The target is an Apea-like HEPN domain-containing protein from Alphaproteobacteria.

Target sequence: MLFEINAVSPRNFSTRKQWLQNVLDEAVDKENSTLSDMNLNSRAAALMLEAMRVFCVGNWISTLIVSQATIDAALWGEDELHGINTNKLRTDADYVWLRNRRNTILHSVPEVTPITLHDFNLENESLEKDAKRALLLTIRGLTSFLY

Starting nanobody (VHH), numbered sequentially along the chain: QVQLVESGGGLVQAGGSLRLSCAASGRTLSTNVVGWFRQAPGKEREIVGAISASGRYTYYADSVRGRVTISRDYAQNTVYLQMNSLKPEDTAVYYCAAALFWFLLVLLLEGAYDYWGQGTQVTVSS

Predicted complex (target, then binder):
């Protein structure tokens, strides 16, 4: 048997929740100062919630995909500065990395080893690190670029 | 299994005050964001305010800002909504709800709250 579907351990969930709450707490003063001017559409807000939930249960691939989807949803139809600096979300090297990392999950990319079933069998710390980075970038991009 | 129970609702005259309580059983609320929502007859449920797990951060909707205060009592595992200068427009069923994260971009979404109370009626007479 290759896999068993198991519930997430309460300890792992709590550790991930605390890490994520610390990231959100670092953004809270900036978020509060611009909340009334923020025009984050409900689709992007829902995807942000989904990304946070799948991270806590340890779904690293899902975290990466939904994090980029959140950025895409925030940028959809938005060329204006309604509290989000869309130019940085499109062109900054960190956000280029996030888009490229999502693409290596979804598509064949020359010279890049694709994610396979083998990666699940090996306890993938690299995927966890990428998921943390993706979520951090998404939270910062939606809050730190408001000015 | 967490159960949330609101109490303290009732009939009050305009200009009066009322304190609602949200008590949890089964698990502590000390690690949760608690939000208060209300639903007037024929209207959509709306946020009234929220308090972070640490109690350090609060949010209040514009319709109630300056008239309500949310506080926590960790020893009693209870969150309070103090409402002052009550108006007939404040008549509604009031719900408490618990969420995992303090993140204002999503705290207005009902879907961010994993546990809900049954509600308590507040009626403000003219």
């Amino acid at each position: 048997m290759l896999f068993e579907i198991n519930a997430v351990s309460p300890r792992n969930f709590s550790t991930r929740k605390q890490w994520l709450q610390n990231v959100l707490d670092e953004a809270v003063d900036k978020e509060n100062s611009t909340l009334s001017d923020m025009n984050l559409n409900s689709r992007a807000a829902a995807l942000m919630l989904e990304a946070m939930r799948v991270f806590c249960v340890g779904n690293w691939i899902s975290t990466l995909i939904v994090s980029q989807a959140t950025i895409d949803a925030a940028l959809w139809g938005e060329d204006e500065l309604h509290g989000i600096n869309t130019n940085k979300l499109r062109t900054d090297a960190d956000y280029v990395w996030l888009r490229n990392r999502r693409n290596t999950i979804l598509h064949s990319v020359p010279e890049v080893t694709p994610i396979t079933l083998h990666d699940f069998n090996l306890e993938n710390e690299s995927l966890e690190k990428d998921a943390k980075r993706a979520l951090l970038l998404t939270i910062r991009g939606l809050t730190s670029f408001l000015y | 299994q967490v159960q949330l129970v609101e109490s303290g609702g009732g009939l009050v005259q305009a200009g009066g005050s009322l304190r609602l309580s949200c008590a949890a059983s089964g698990r502590t609320l000390s690690t949760n964001v608690v939000g208060w929502f209300r639903q007037a007859p024929g209207k959509e449920r709306e946020i009234v305010g929220a308090i972070s797990a640490s109690g350090r951060y609060t949010y209040y909707a514009d319709s109630v800002r300056g008239r309500v205060t949310i506080s926590r009592d960790y020893a009693q595992n209870t969150v309070y909504l103090q409402m002052n200068s009550l108006k007939p427009e404040d008549t509604a069923v009031y719900y408490c709800a618990a969420a995992l994260f303090w993140f204002l971009l999503v705290l207005l979404l009902e879907g961010a709250y994993d546990y809900w109370g049954q509600g308590t009626q507040v009626t403000v007479s003219s």

All structures and outcomes here are computational predictions that have not been tested experimentally.

## Mutant 1

The binder mutation A112->W, in CDR3, ranks lower than the starting design, which serves as the first baseline. Neither sequence is placed on the target with confidence, so contacts cannot explain the difference.

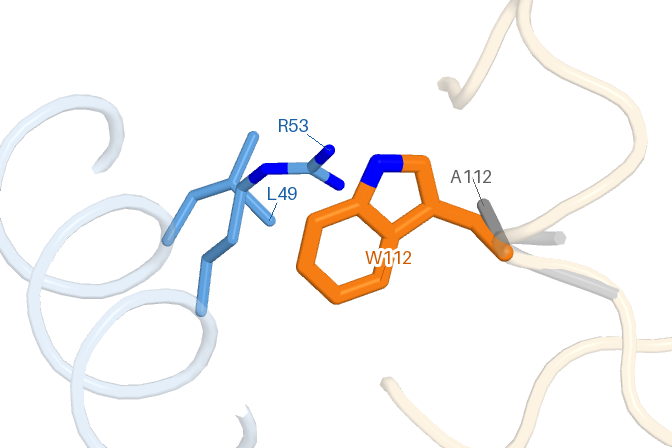
A112->W near target L49 and R53, with the earlier binder superimposed on the new pose (old side chain gray, new side chain orange, target residues blue). In every panel, a dashed line is a polar contact in that particular model; only those that persist from model to model count as bonds in the text.

## Mutant 2

F103->Y, also in CDR3, is predicted to be deleterious. It adds a hydroxyl to the aromatic ring, but with no reliable pose before or after, the surroundings of that group are unknown.

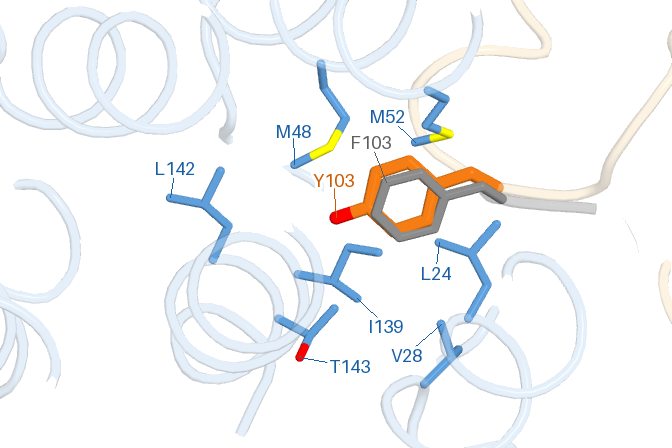
F103->Y with target residues including L24, M48, I139 and T143.

## Mutant 3

Combining Y57->W in CDR2 with F101->A in CDR3 gives a poorer predicted binder. One aromatic side chain grows and another is removed. Placement remains uncertain, and the two effects cannot be separated.

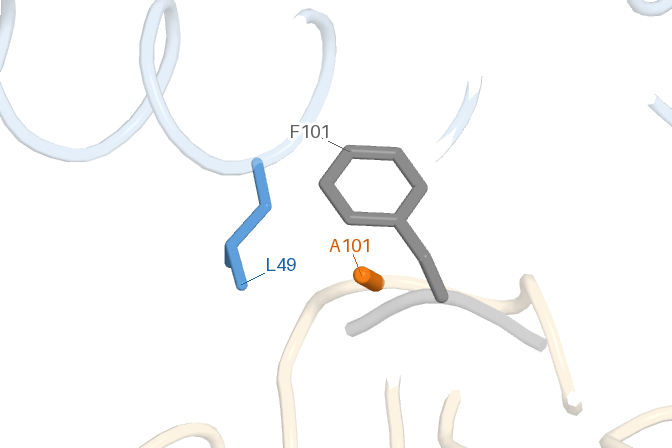
F101->A near target L49, with the earlier binder superimposed on the new pose.

## Mutant 4

The CDR3 pair F101->Y and G111->N is inferior by the score. Both mutations add polar groups, but there is again no dependable interface from which to infer a cause.

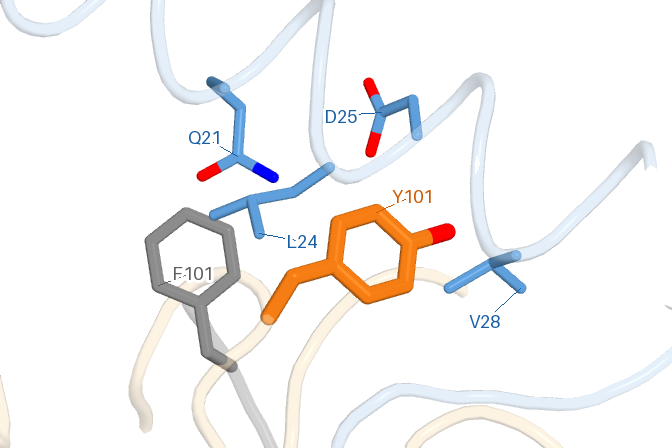
F101->Y near target Q21, L24, D25 and V28, with the earlier binder overlaid on the new pose.

## Mutant 5

Together, F101->W and F103->Y are predicted to impair binding. Enlarging these two CDR3 aromatics leaves the pose unresolved, with no contacts to interpret. The starting design remains the baseline.

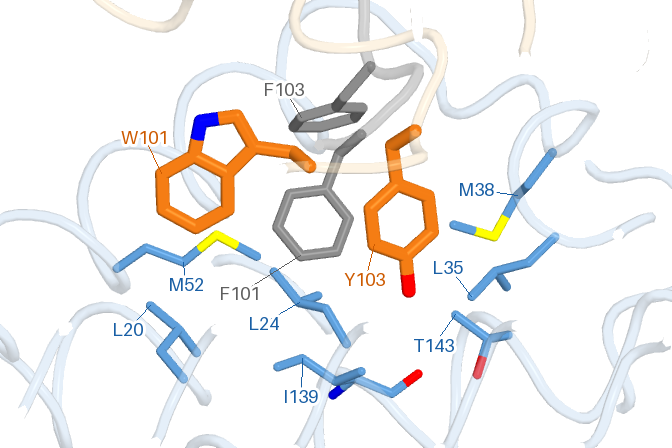
F101->W and F103->Y near target L20, L24, M52 and T143, with the earlier binder overlaid on the new pose.

## Mutant 6

L105->H, in CDR3, ranks far higher and becomes the baseline. The binder now adopts a confident pose, in which its H105 rests against target L40. A more polar residue in this very hydrophobic loop may help it favor one arrangement, although the contact with L40 alone does not explain so large a gain.

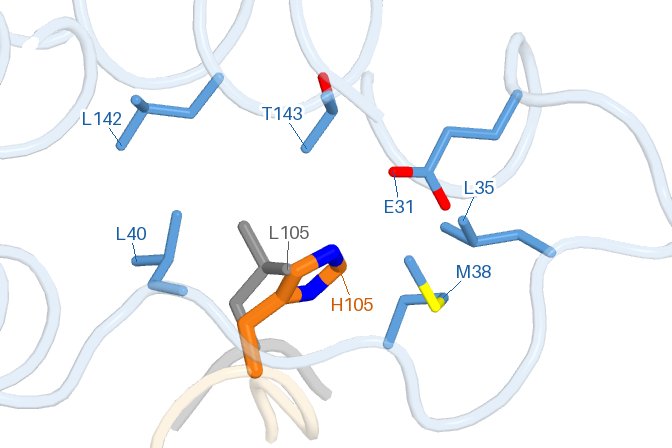
L105->H with target residues including L35, M38, L40 and L142.

## Mutant 7

T31->E in CDR1 with F103->N in CDR3 is predicted to be strongly deleterious. In the baseline, binder T31 hydrogen-bonds through its backbone to target K17, and binder F103 packs against target L24, M48 and T143. The mutant has no reliable placement. A small amide plausibly suits this largely nonpolar patch less than a phenyl ring does, but the glutamate could also contribute.

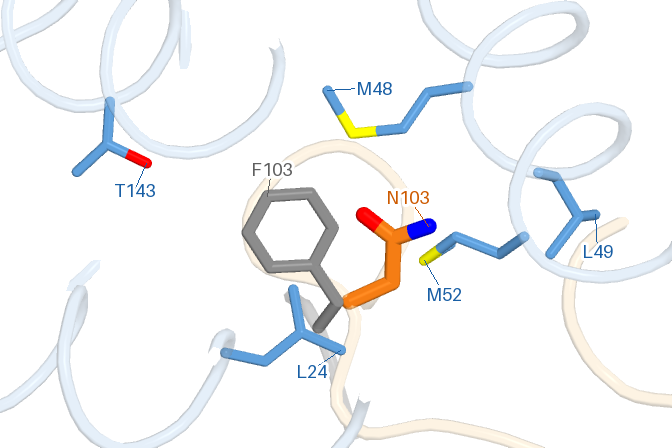
F103->N with target L24, M48, L49, M52 and T143.

## Mutant 8

The CDR3 mutation W102->A yields a far poorer predicted binder. Binder W102 makes a backbone hydrogen bond to target Q21, and with alanine the pose becomes uncertain. Alanine retains the same backbone groups, so the indole may matter indirectly, perhaps by supporting the loop's shape.

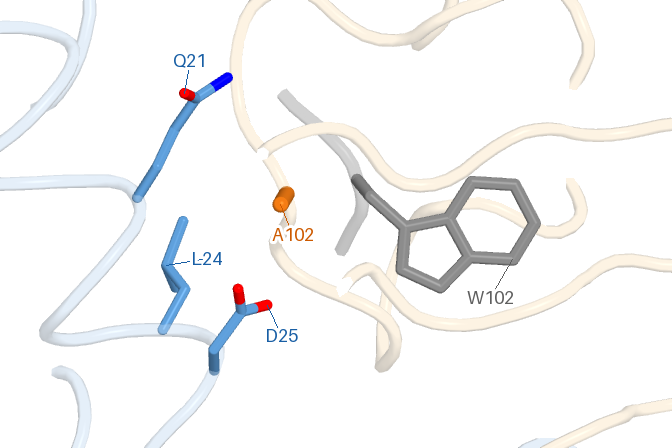
W102->A with target Q21, L24 and D25.

## Mutant 9

With G111->D in CDR3, the design ranks far lower. The glycine backbone hydrogen-bonds to target R53, and although aspartate could in principle pair with arginine, no well-defined complex results. The loop may need the small size or conformational freedom of glycine here.

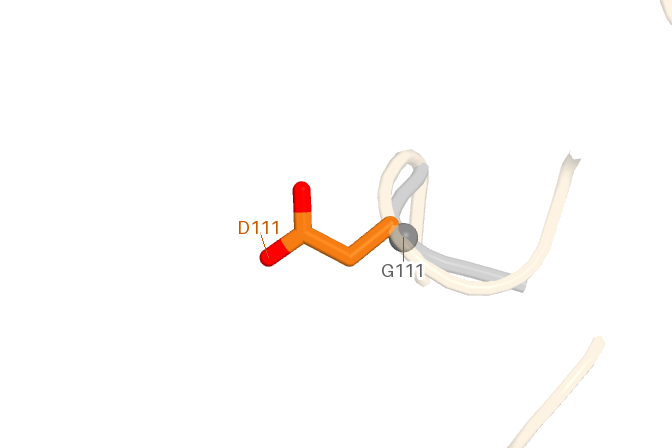
G111->D, with the mutant superimposed on the earlier pose and no target residue near enough to draw.

## Mutant 10

L100->I, in CDR3, is predicted to impair binding. Leucine lies against target K17, whereas isoleucine meets target F13, and binder V106 also loses its contact with target A45. Moving the side-chain branch closer to the backbone appears to disturb packing further along the loop.

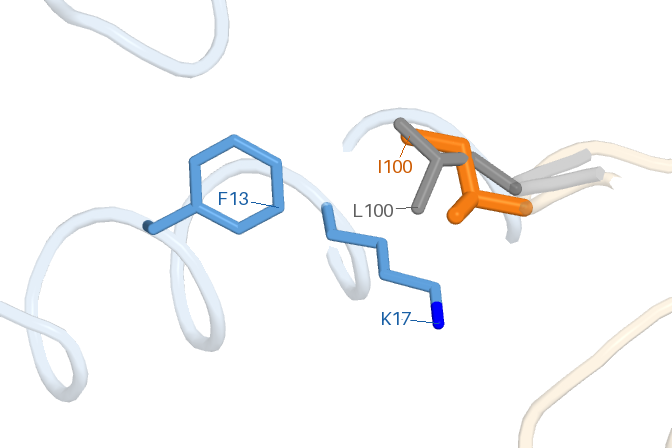
L100->I with target F13 and K17.

## Mutant 11

The CDR3 mutations F103->V and Y113->Q are together inferior by the score. The binder takes a different pose, and the packing of its F103 against target L24, M48 and T143 gives way to glancing contacts between valine and target D37, L40 and A45. Binder position 113 has no persistent contact in either form. This points toward the lost ring as the cause, without isolating it.

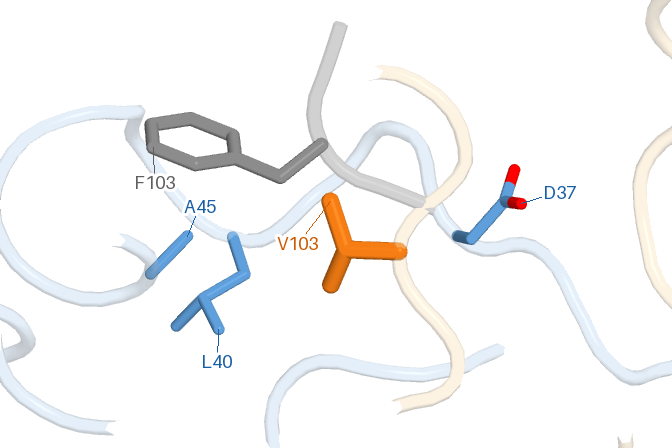
F103->V near target D37, L40 and A45, with the earlier binder superimposed on the new pose.

## Mutant 12

Pairing Y59->R in CDR2 with A112->M in CDR3 is predicted to impair binding severely. In the baseline, binder Y59 has no consistent partner on the target, while binder A112 sits against target L49. The mutant cannot be placed confidently. Methionine may crowd L49, although an effect of the arginine cannot be excluded.

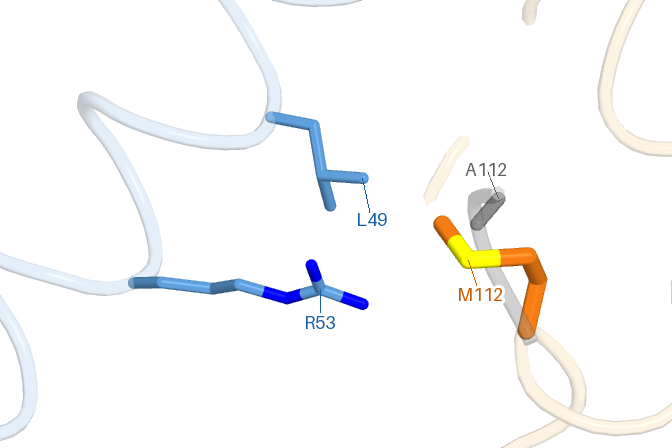
A112->M with target L49 and R53.

## Mutant 13

A112->V alone ranks far lower. Adding just two methyl groups to the residue facing target L49 is enough to make the pose unreliable. A tight space is the likely reason, consistent with the earlier mutants carrying tryptophan or methionine here.

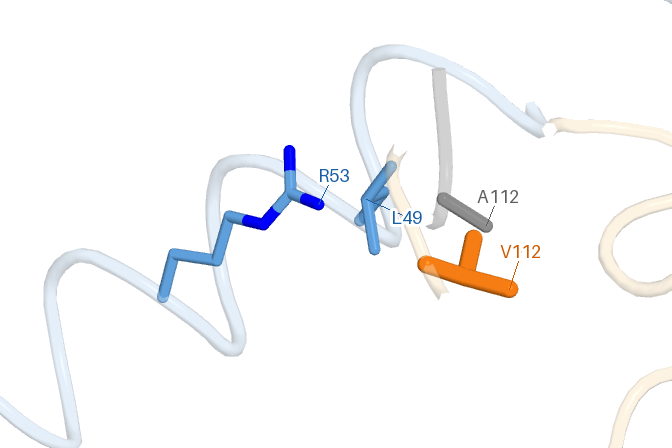
A112->V with target L49 and R53.

## Mutant 14

In CDR3, L104->P together with the reversion H105->L is predicted to be beneficial, and both enter the baseline. Binder L104 has no stable contact, whereas P104 packs against target V28, L35 and S36. Where H105 touches only target L40, the restored leucine reaches target L35, M38, L40, L142 and Y147 and forms a backbone-to-backbone hydrogen bond with L40.

This mutant differs from the starting design only by L104->P, so proline accounts for the gain over that sequence. Leucine is therefore not inherently unsuitable at binder position 105. Proline restricts the backbone and may hold its neighbor in a position to fill the hydrophobic site.

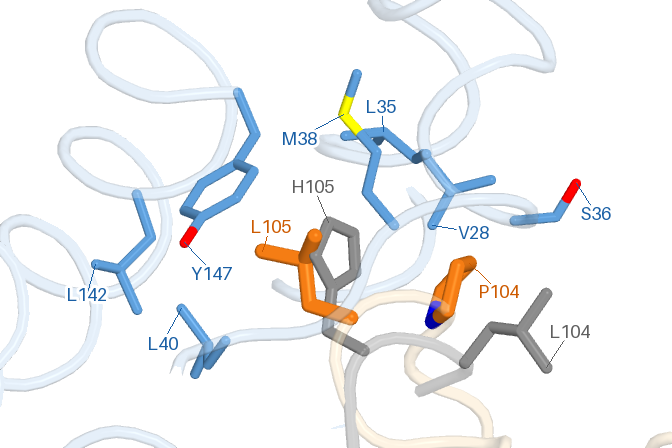
L104->P and H105->L with target V28, L35, S36, M38, L40, L142 and Y147.

## Mutant 15

F101->S with L109->F, both in CDR3, makes a far poorer predicted binder. Binder F101 is packed among target K17, L20, L24, M52 and C56, while binder L109 only grazes target A45. The mutant's pose is undetermined. Serine probably cannot replace the ring's broad nonpolar contact, though the added bulk at position 109 may share responsibility.

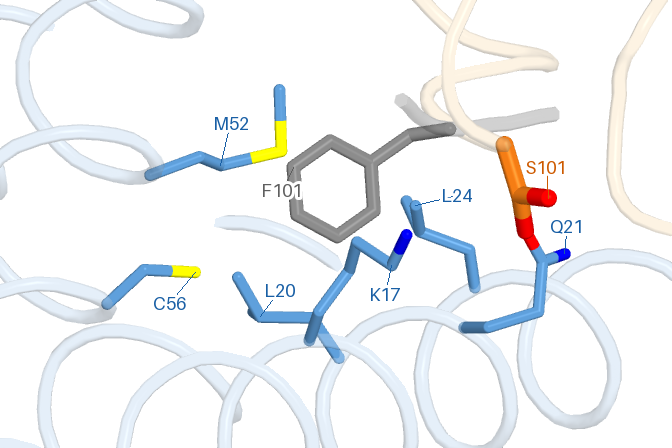
F101->S with target K17, L20, Q21, L24, M52 and C56.

## Mutant 16

Y57->R in CDR2 and L109->H in CDR3 are jointly predicted to improve binding, and both are carried forward. The tyrosine's hydrogen bond to target D29 is replaced by salt bridges from arginine to target D25 and D29, while binder R56 loses its own bridge to D29. In place of leucine's marginal contact, binder H109 packs against target N39 and A45 and hydrogen-bonds to N39 and the L40 backbone. Binder V106 also gains contact with target M48. Both new residues appear to suit the polar groups bordering the hydrophobic site, but neither can be credited alone.

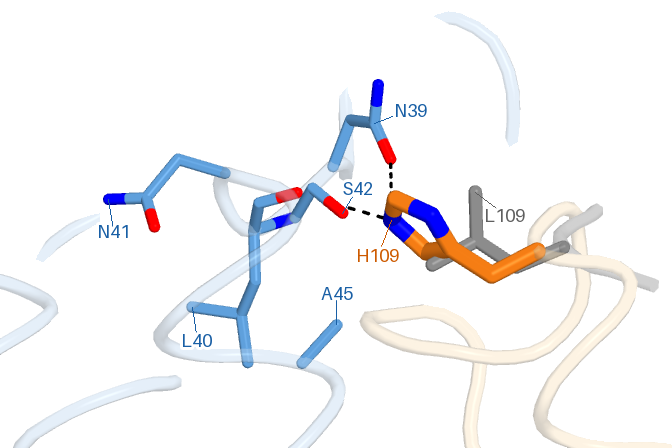
L109->H with target N39, L40, N41, S42 and A45.

## Mutant 17

V106->L, in CDR3, is predicted to be neutral and is not retained. Leucine keeps valine's contacts with target A45 and L49 but exchanges M48 for L40. Binder Y59 and L105 gain contacts with target S36 and Y147, respectively, while binder F103 loses target M48. The gains and losses seem roughly to cancel.

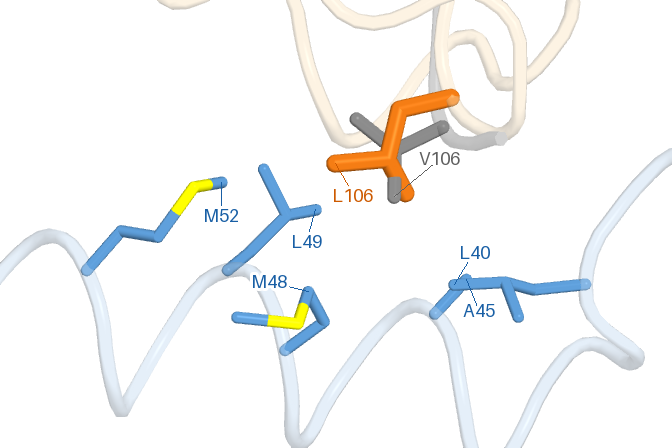
V106->L with target L40, A45, M48, L49 and M52.

## Final design and target preferences

The best design is mutant 16, which carries Y57->R, L104->P and L109->H. It ranks far higher than the starting design and has a confidently predicted interface.

Final sequence: QVQLVESGGGLVQAGGSLRLSCAASGRTLSTNVVGWFRQAPGKEREIVGAISASGRRTYYADSVRGRVTISRDYAQNTVYLQMNSLKPEDTAVYYCAAALFWFPLVLLHEGAYDYWGQGTQVTVSS

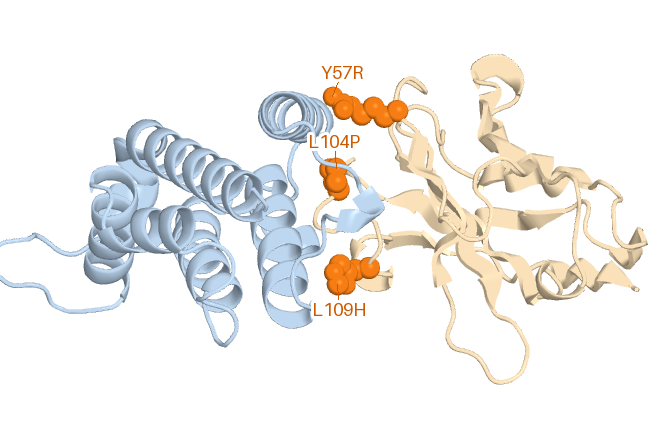
The whole final complex, with the target pale blue, the binder pale orange and the side chains that differ from the start as orange spheres.

The predictions favor a hydrophobic CDR3 laid across the target's helices. Binder F101 covers the patch around target L20, L24, M52 and C56, and binder F103 covers target L24, M48, I139 and T143. Aliphatic residues extend this core: L100 meets target F13 and K17, L105 (preceded by proline) sits by target M38, L40 and L142, and valine or leucine at position 106 meets target A45 and L49.

Around the core, complementary polar groups are favored. Binder R57 pairs with target D25 and D29, binder H109 with target N39 and the L40 backbone, and binder D114, which is never varied, with target R53. The backbones of binder T31, W102 and G111 hydrogen-bond to target K17, Q21 and R53, respectively.

The predictions disfavor enlarging binder G111 or A112, truncating W102 and putting isoleucine at position 100. Every mutant that replaces F101 or F103 also ranks lower, though most carry a second mutation, so phenylalanine remains the best-supported choice at both positions.